# Nanobody variants against the CHD1L helicase ATP-binding domain

The target is the helicase ATP-binding domain of human chromodomain-helicase-DNA-binding protein 1-like (CHD1L).

Target sequence: AQRFHCQNGCILGDEMGLGKTCQTIALFIYLAGRLNDEGPFLILCPLSVLSNWKEEMQRFAPGLSCVTYAGDKEERACLQQDLKQESRFHVLLTTYEICLKDASFLKSFPWSVLVVDEAHRLKNQSSLLHKTLSEFSVVFSLLLTGTPIQNSLQELYSLLSFVEPD

Starting nanobody, numbered sequentially along the chain: QVQLVESGGGLVQAGGSLRLSCAASRYIDNILIMAWFRRAPGKEREFVAAIFAVGGNTYYADSVKGRFTISRDHAKNTVSLQMNSLRPEDTAVYYCAINVLRVPGRFLILEIYWGQGTRVTVSA

A model of the two together, with the target as the first chain:
Amino acid sequence: AQRFHCQNGCILGDEMGLGKTCQTIALFIYLAGRLNDEGPFLILCPLSVLSNWKEEMQRFAPGLSCVTYAGDKEERACLQQDLKQESRFHVLLTTYEICLKDASFLKSFPWSVLVVDEAHRLKNQSSLLHKTLSEFSVVFSLLLTGTPIQNSLQELYSLLSFVEPD
Amino acid sequence: QVQLVESGGGLVQAGGSLRLSCAASRYIDNILIMAWFRRAPGKEREFVAAIFAVGGNTYYADSVKGRFTISRDHAKNTVSLQMNSLRPEDTAVYYCAINVLRVPGRFLILEIYWGQGTRVTVSA
Repeated sequence: AQRFHCQNGCILGDEMGLGKTCQTIALFIYLAGRLNDEGPFLILCPLSVLSNWKEEMQRFAPGLSCVTYAGDKEERACLQQDLKQESRFHVLLTTYEICLKDASFLKSFPWSVLVVDEAHRLKNQSSLLHKTLSEFSVVFSLLLTGTPIQNSLQELYSLLSFVEPD
Repeated sequence: QVQLVESGGGLVQAGGSLRLSCAASRYIDNILIMAWFRRAPGKEREFVAAIFAVGGNTYYADSVKGRFTISRDHAKNTVSLQMNSLRPEDTAVYYCAINVLRVPGRFLILEIYWGQGTRVTVSA
């Protein structure tokens, strides 16, 4: 029994062979297909793994529309105009830094799931990011981490007040 | 508590076939992924095949593509691995794994249940 929980923590980062991105994408497919929840879903990740998320979304869920919200200010302004004209998407993928810069735009969406990748990095940004995201409409939160499950649970508890329904 | 039980392992000659099955001790809802992994002697556990519970998309390690087929029976809540054209390097303990969604309050938790394994030996 205890080994299942330890392996759950390890698997979020390593042991499935498909990784935490695959498990997250399978969740989106489940929500859309089984529960009729087509999002929108928001993924926050470090810049260093943004392209991996984009590739994994295409590999595992080509039927889900994914917008990569990144680039310089002019590129993001173009994306904002595109999204205002065509607002039907399932997933928006962006970084912590861009989320903080463009919070007023991003908070305008009714997010079904907020995914926070690489949660160990949140400690350096937790107060500002926590305040910023508290203004977003978010139904559920999912914390992803490459650390052992015990550290993952501690990070989940640190985010609990962030998404506490009451 | 959920237990996963693999069956269908055994000794087979190279070129032969085996079918592995995996059953849960009780019904599991909110399944995201069902998968097979294997561990050869002296090696680390490696991915073999996966099937998404919704949509039924399948994925395979390069070493088994075209020879192995993963499938799921919704009515029986089982996952199977048909292994054809077996080679001595397929010798391993094969493990069933199921990725499950849990929703405590407003959190989403992704958990993996593992089976105990079934041994497959492929003789030259």

All structures and outcomes here are computed predictions, and none has been tested by experiment.

## The CDRs and the target's helices

The first candidate carries Phe52Glu in CDR2. Its predicted binding is probably lower than that of the starting design, which remains the reference. Phe52 lies against the target's helical residues Cys22, Ala26, Ile29 and Phe60, whereas glutamate keeps only Ala26 and the pose shifts. A charged side chain is likely a poor substitute for a ring on this nonpolar patch.

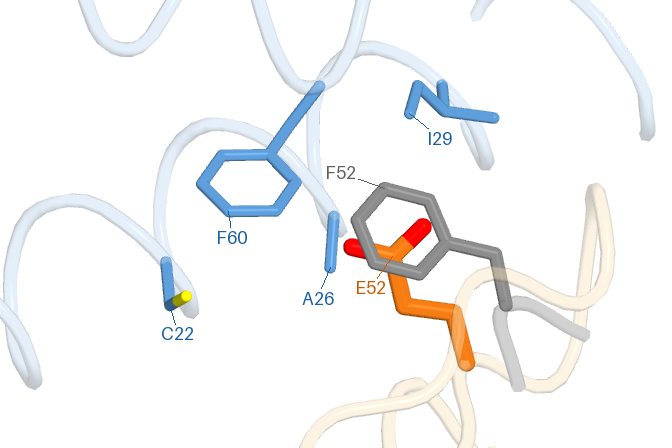
Phe52Glu beside target Cys22, Ala26, Ile29 and Phe60, with the old side chain gray, the new one orange and target residues blue. The close-ups each come from a single predicted structure, whose polar contacts are dashed; only those that persist from model to model count as bonds in the text.

Val54Leu in CDR2, with Leu101Val and Phe107Trp in CDR3, is worth a look because the combination impairs predicted binding. Positions 54 and 101 keep their partners on the target helix. Phe107 touches target Leu156, Leu159, Leu160 and Val163, but the larger tryptophan reaches only Leu160, and in the shifted pose binder Asn99 loses its hydrogen bond to target Gln23. Poorer packing at 107 may contribute, although no replacement is tested alone.

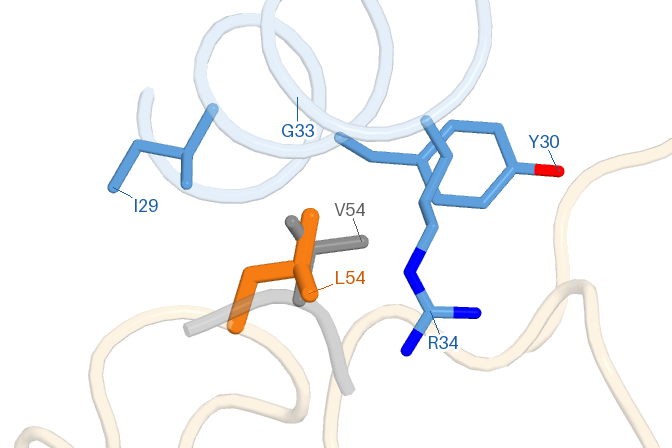
Val54Leu with target Ile29, Tyr30, Gly33 and Arg34.

Our calculations indicate that Leu32Trp, Val54His and Leu110Asp, one in each CDR, together strongly disfavor complex formation. In the reference, Leu32 meets target Leu27 and Tyr30, Val54 meets Ile29, Tyr30, Gly33 and Arg34, and Leu110 meets Gln23 and Leu142. The candidate cannot be placed reliably, so its contacts are unknown. Added bulk against the helix and a charge beside target Leu142 are both plausible costs.

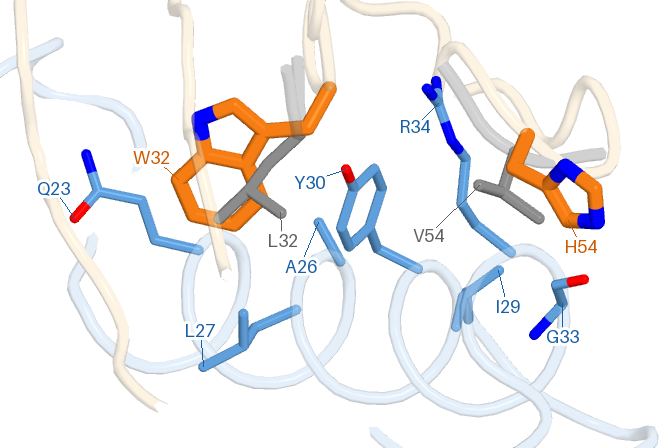
Leu32Trp and Val54His with target Ala26, Leu27, Ile29, Tyr30 and Arg34.

Per the model, the CDR3 replacements Val100Ile, Phe107His and Ile112Thr probably impair recognition of the target. Position 100 has no stable contact with either side chain. His107 leaves the nonpolar patch around target Leu160 for Cys6 and Gln7, while Thr112 exchanges target Ile11 and Gln23 for Met16. Binder Asn99 again loses target Gln23 as the pose moves. Reduced hydrophobic contact could be responsible, but the three effects cannot be separated.

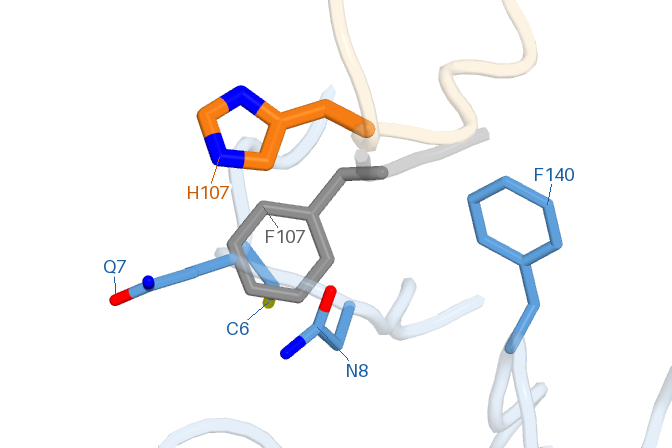
Phe107His with target Cys6, Gln7, Asn8 and Phe140, the old binder laid onto the new pose.

For Asn30Tyr in CDR1, predicted binding is higher, and this candidate becomes the reference. The binder's asparagine forms a hydrogen bond with the target's own Tyr30, and the new ring packs against that residue instead. The pose adjusts, bringing binder Ile33 onto target Leu18 while binder Leu101 loses target Tyr30 and binder Phe107 loses target Leu160. The gain could come from aromatic packing or from the wider repositioning.

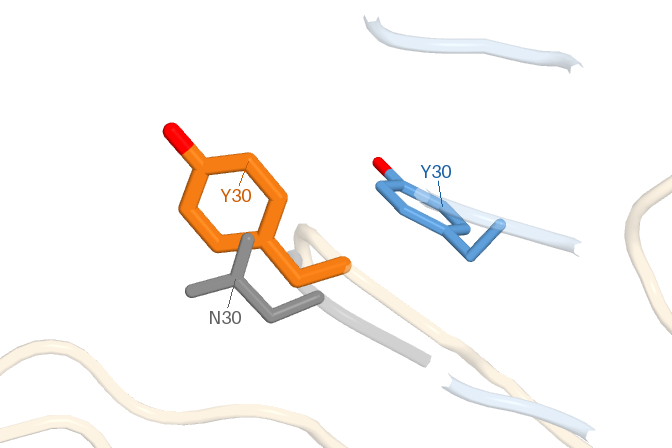
Binder replacement Asn30Tyr beside the target's Tyr30.

Leu101Pro in CDR3 merits a look because it weakens modelled binding. Leucine rests against target Leu27, which proline only grazes, and the pose changes. Proline has less reach and restricts the backbone, either of which could explain the loss. New contacts elsewhere, such as binder Leu32 with target Ala26, apparently do not compensate.

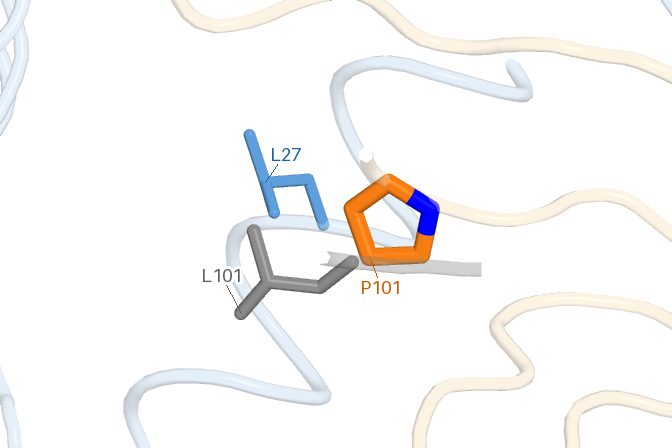
Leu101Pro beside target Leu27.

## CDR3 around the target's strands and Gln23

Our calculations indicate that Leu108Asp with Leu110Tyr disfavors complex formation. Leu108 sits against target Phe140, a strand residue, whereas aspartate only brushes it and nearby residues such as Cys6 and Cys10. Tyr110 keeps target Leu142, gives up Gln23, and adds Leu12 and Arg3, the latter with a backbone hydrogen bond. A carboxylate seems ill suited to the Phe140 surface, though the tyrosine and the altered pose may share the cost.

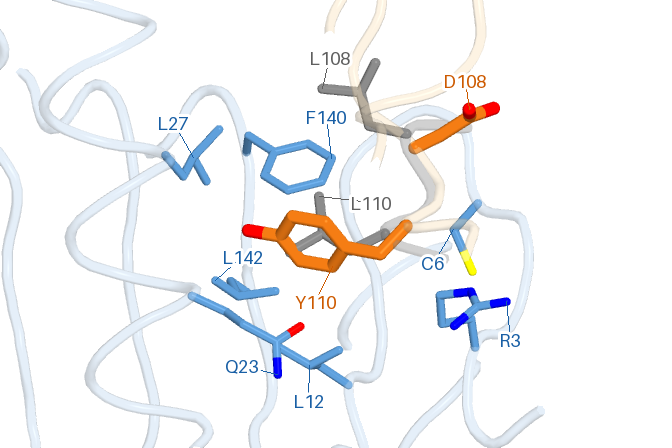
Leu110Tyr and Leu108Asp with target Arg3, Cys6, Leu12, Gln23, Phe140 and Leu142.

Per the model, Asn99Ser, Val103Pro and Pro104Val together slightly enhance recognition, and all three enter the reference. Serine preserves asparagine's hydrogen bond and packing with target Gln23, so a smaller polar group appears sufficient there. Positions 103 and 104 make no lasting contact before or after. Moving the proline might alter the loop's preferred shape, but the contacts do not explain this small gain.

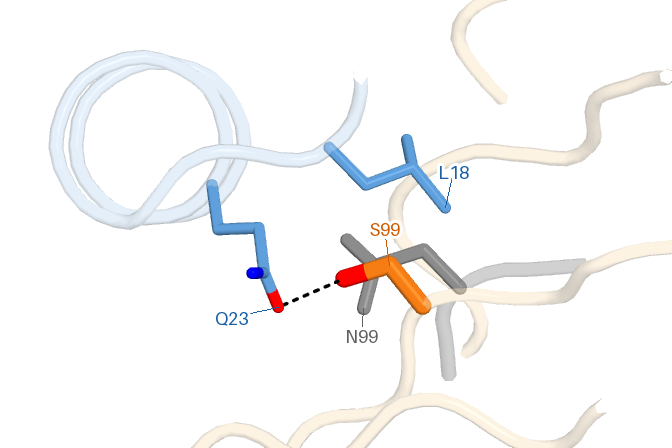
Asn99Ser with target Leu18 and Gln23.

For Leu108Tyr, predicted binding holds about steady, so the reference keeps leucine. Both side chains contact target Val113 and Phe140, and both residues hydrogen-bond backbone to backbone with target Ser141. In a shifted pose, tyrosine loses target Leu142 but reaches Gln7, Leu27 and Leu31, and binder Arg45 gains a salt bridge with target Asp14. The site seems to accept an aromatic ring, yet the extra contacts bring no clear benefit.

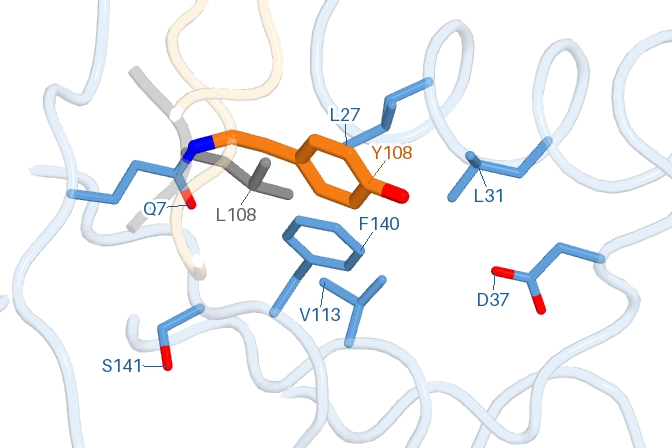
Leu108Tyr with target Gln7, Leu27, Leu31, Val113, Phe140 and Ser141.

Phe107Ile with Ile112Asp is worth a look because the pair hardly moves expected binding, and the reference stands. Phe107 here contacts target Leu143, Leu160 and Val163, of which isoleucine retains only Val163. Ile112 lies against target Leu18 and Gln23, while aspartate, in a changed pose, forms hydrogen bonds to Gln23 and the backbone of Cys10 and Ile11. These bonds may offset lost packing, or each replacement may matter little.

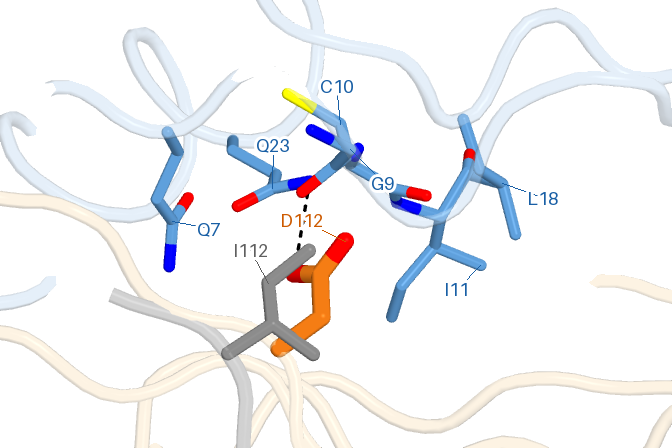
Ile112Asp with target Cys10, Ile11, Leu18 and Gln23.

Our calculations indicate that Leu110Pro with Ile112Tyr favors complex formation, and both join the reference. Position 110 moves from target Gln23 and Leu142 to the strand residues Cys10 and Leu12. Position 112 moves from target Leu18 and Gln23 to the loop residues Glu15 and Met16. The new pose also brings binder Ala97 onto target Met16 and lets binder Asn57 hydrogen-bond to the backbone of target Phe60. A compact proline may suit the strand while a broad ring covers the loop, but the credit belongs to the pair.

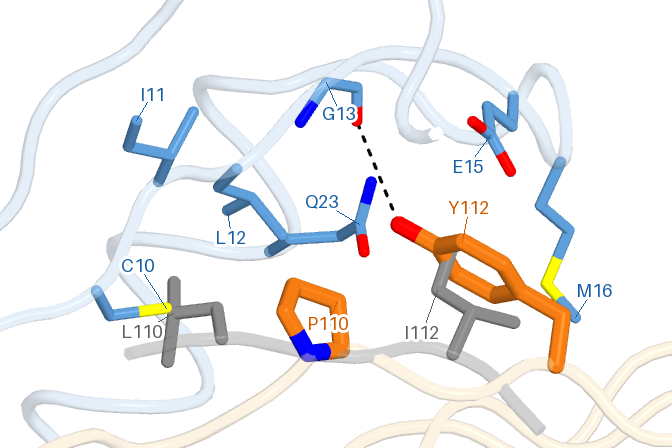
Leu110Pro and Ile112Tyr with target Cys10, Leu12, Glu15, Met16 and Gln23.

## Aromatic positions across the CDRs

Per the model, Phe52Ser with Phe107Asn greatly impairs recognition. Phe52 covers target Ala26, Ile29 and Phe60, while serine scarcely reaches the latter two. Phe107 touches target Gly9 and Leu160, while asparagine loses Leu160 and hydrogen-bonds to Gln7 and the backbone of Asn8 and Gly9. The new bonds apparently cannot make up for removing both rings. This agrees with the probable loss from Phe52Glu, though each position's share is unknown.

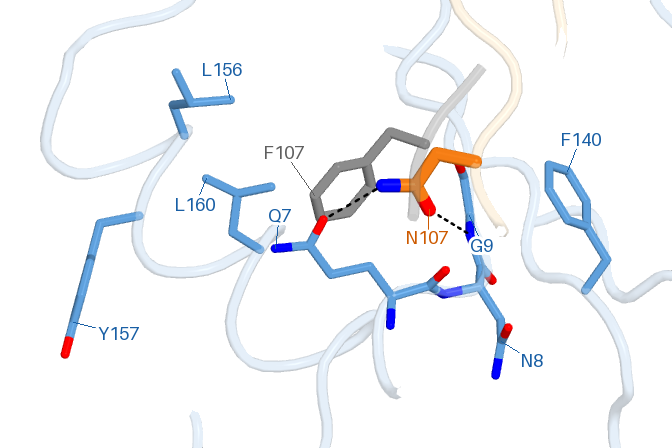
Phe107Asn with target Gln7, Asn8, Gly9 and Leu160.

For Tyr112Asp, predicted binding is far lower. Tyrosine lies along target Glu15 and Met16, whereas aspartate touches Leu12 and Met16. The pose shifts, separating binder Phe37 from target Leu18 and binder Ala97 from target Met16. Losing the ring and placing a negative charge near target Glu15 may both hurt. Aspartate is tolerated in the earlier Phe107Ile candidate, where it replaces isoleucine and finds hydrogen-bond partners, so its cost likely depends on the pose and on what it replaces.

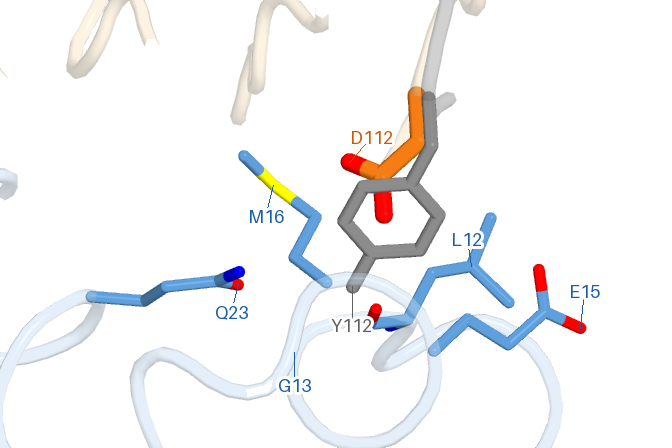
Tyr112Asp with target Leu12, Gly13, Glu15, Met16 and Gln23.

Tyr30Asn, which restores the starting CDR1 residue, deserves a look because it lowers computed binding. Binder Tyr30 has no persistent target contact in this reference, and asparagine regains its hydrogen bond to target Tyr30, so the direct contacts do not explain the result. Elsewhere, binder Asp29 gains a salt bridge with target Arg34, but binder Ala97, Ser99 and Leu101 lose contacts with target Met16, Gln23 and Leu27, respectively. Tyrosine ranks above asparagine in both backgrounds, perhaps through an indirect effect on how the loops sit.

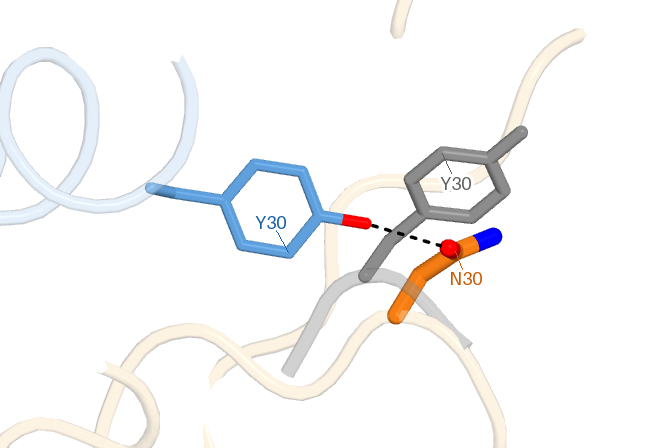
Binder replacement Tyr30Asn beside the target's Tyr30.

## The interface as a whole

The best design carries Asn30Tyr, Asn99Ser, Val103Pro, Pro104Val, Leu110Pro and Ile112Tyr. Its predicted binding ranks far above that of the start, and its interface is modelled with confidence.

Best design: QVQLVESGGGLVQAGGSLRLSCAASRYIDYILIMAWFRRAPGKEREFVAAIFAVGGNTYYADSVKGRFTISRDHAKNTVSLQMNSLRPEDTAVYYCAISVLRPVGRFLIPEYYWGQGTRVTVSA

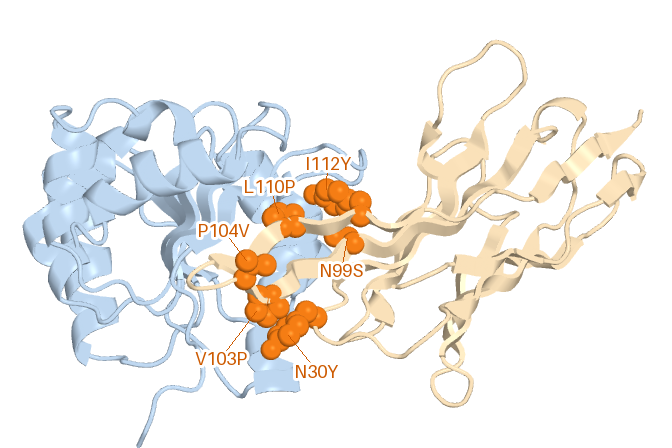
The whole final complex, with the target pale blue, the binder pale orange and side chains that differ from the start as orange spheres.

Against the target's helices, the predictions favor nonpolar coverage. That means phenylalanine at binder position 52 for target Ala26, Ile29 and Phe60, and leucine at 101 for target Leu27, with binder Leu32, Ile33 and Val54 alongside. A small polar residue at 99 supplies a hydrogen bond to target Gln23, and tyrosine is preferred to asparagine at binder position 30 even without a lasting contact.

Along the target's strands and loops, the predictions favor binder Pro110 paired with Tyr112, spanning target Cys10, Leu12, Glu15 and Met16. Framework residues Phe37, Phe47 and Trp114 together cover target Met16 and Leu18. Position 108 accepts leucine or tyrosine against target Phe140, and 107 appears best left as phenylalanine, with isoleucine tolerated in one pairing.

The predictions argue most directly against aspartate in place of Tyr112, proline at 101, asparagine at 30 and, less certainly, glutamate at 52. Serine at 52, aspartate at 108 or 110, tryptophan or polar residues at 107, and added bulk at 32 and 54 also look unfavorable, though that evidence comes only from combined replacements.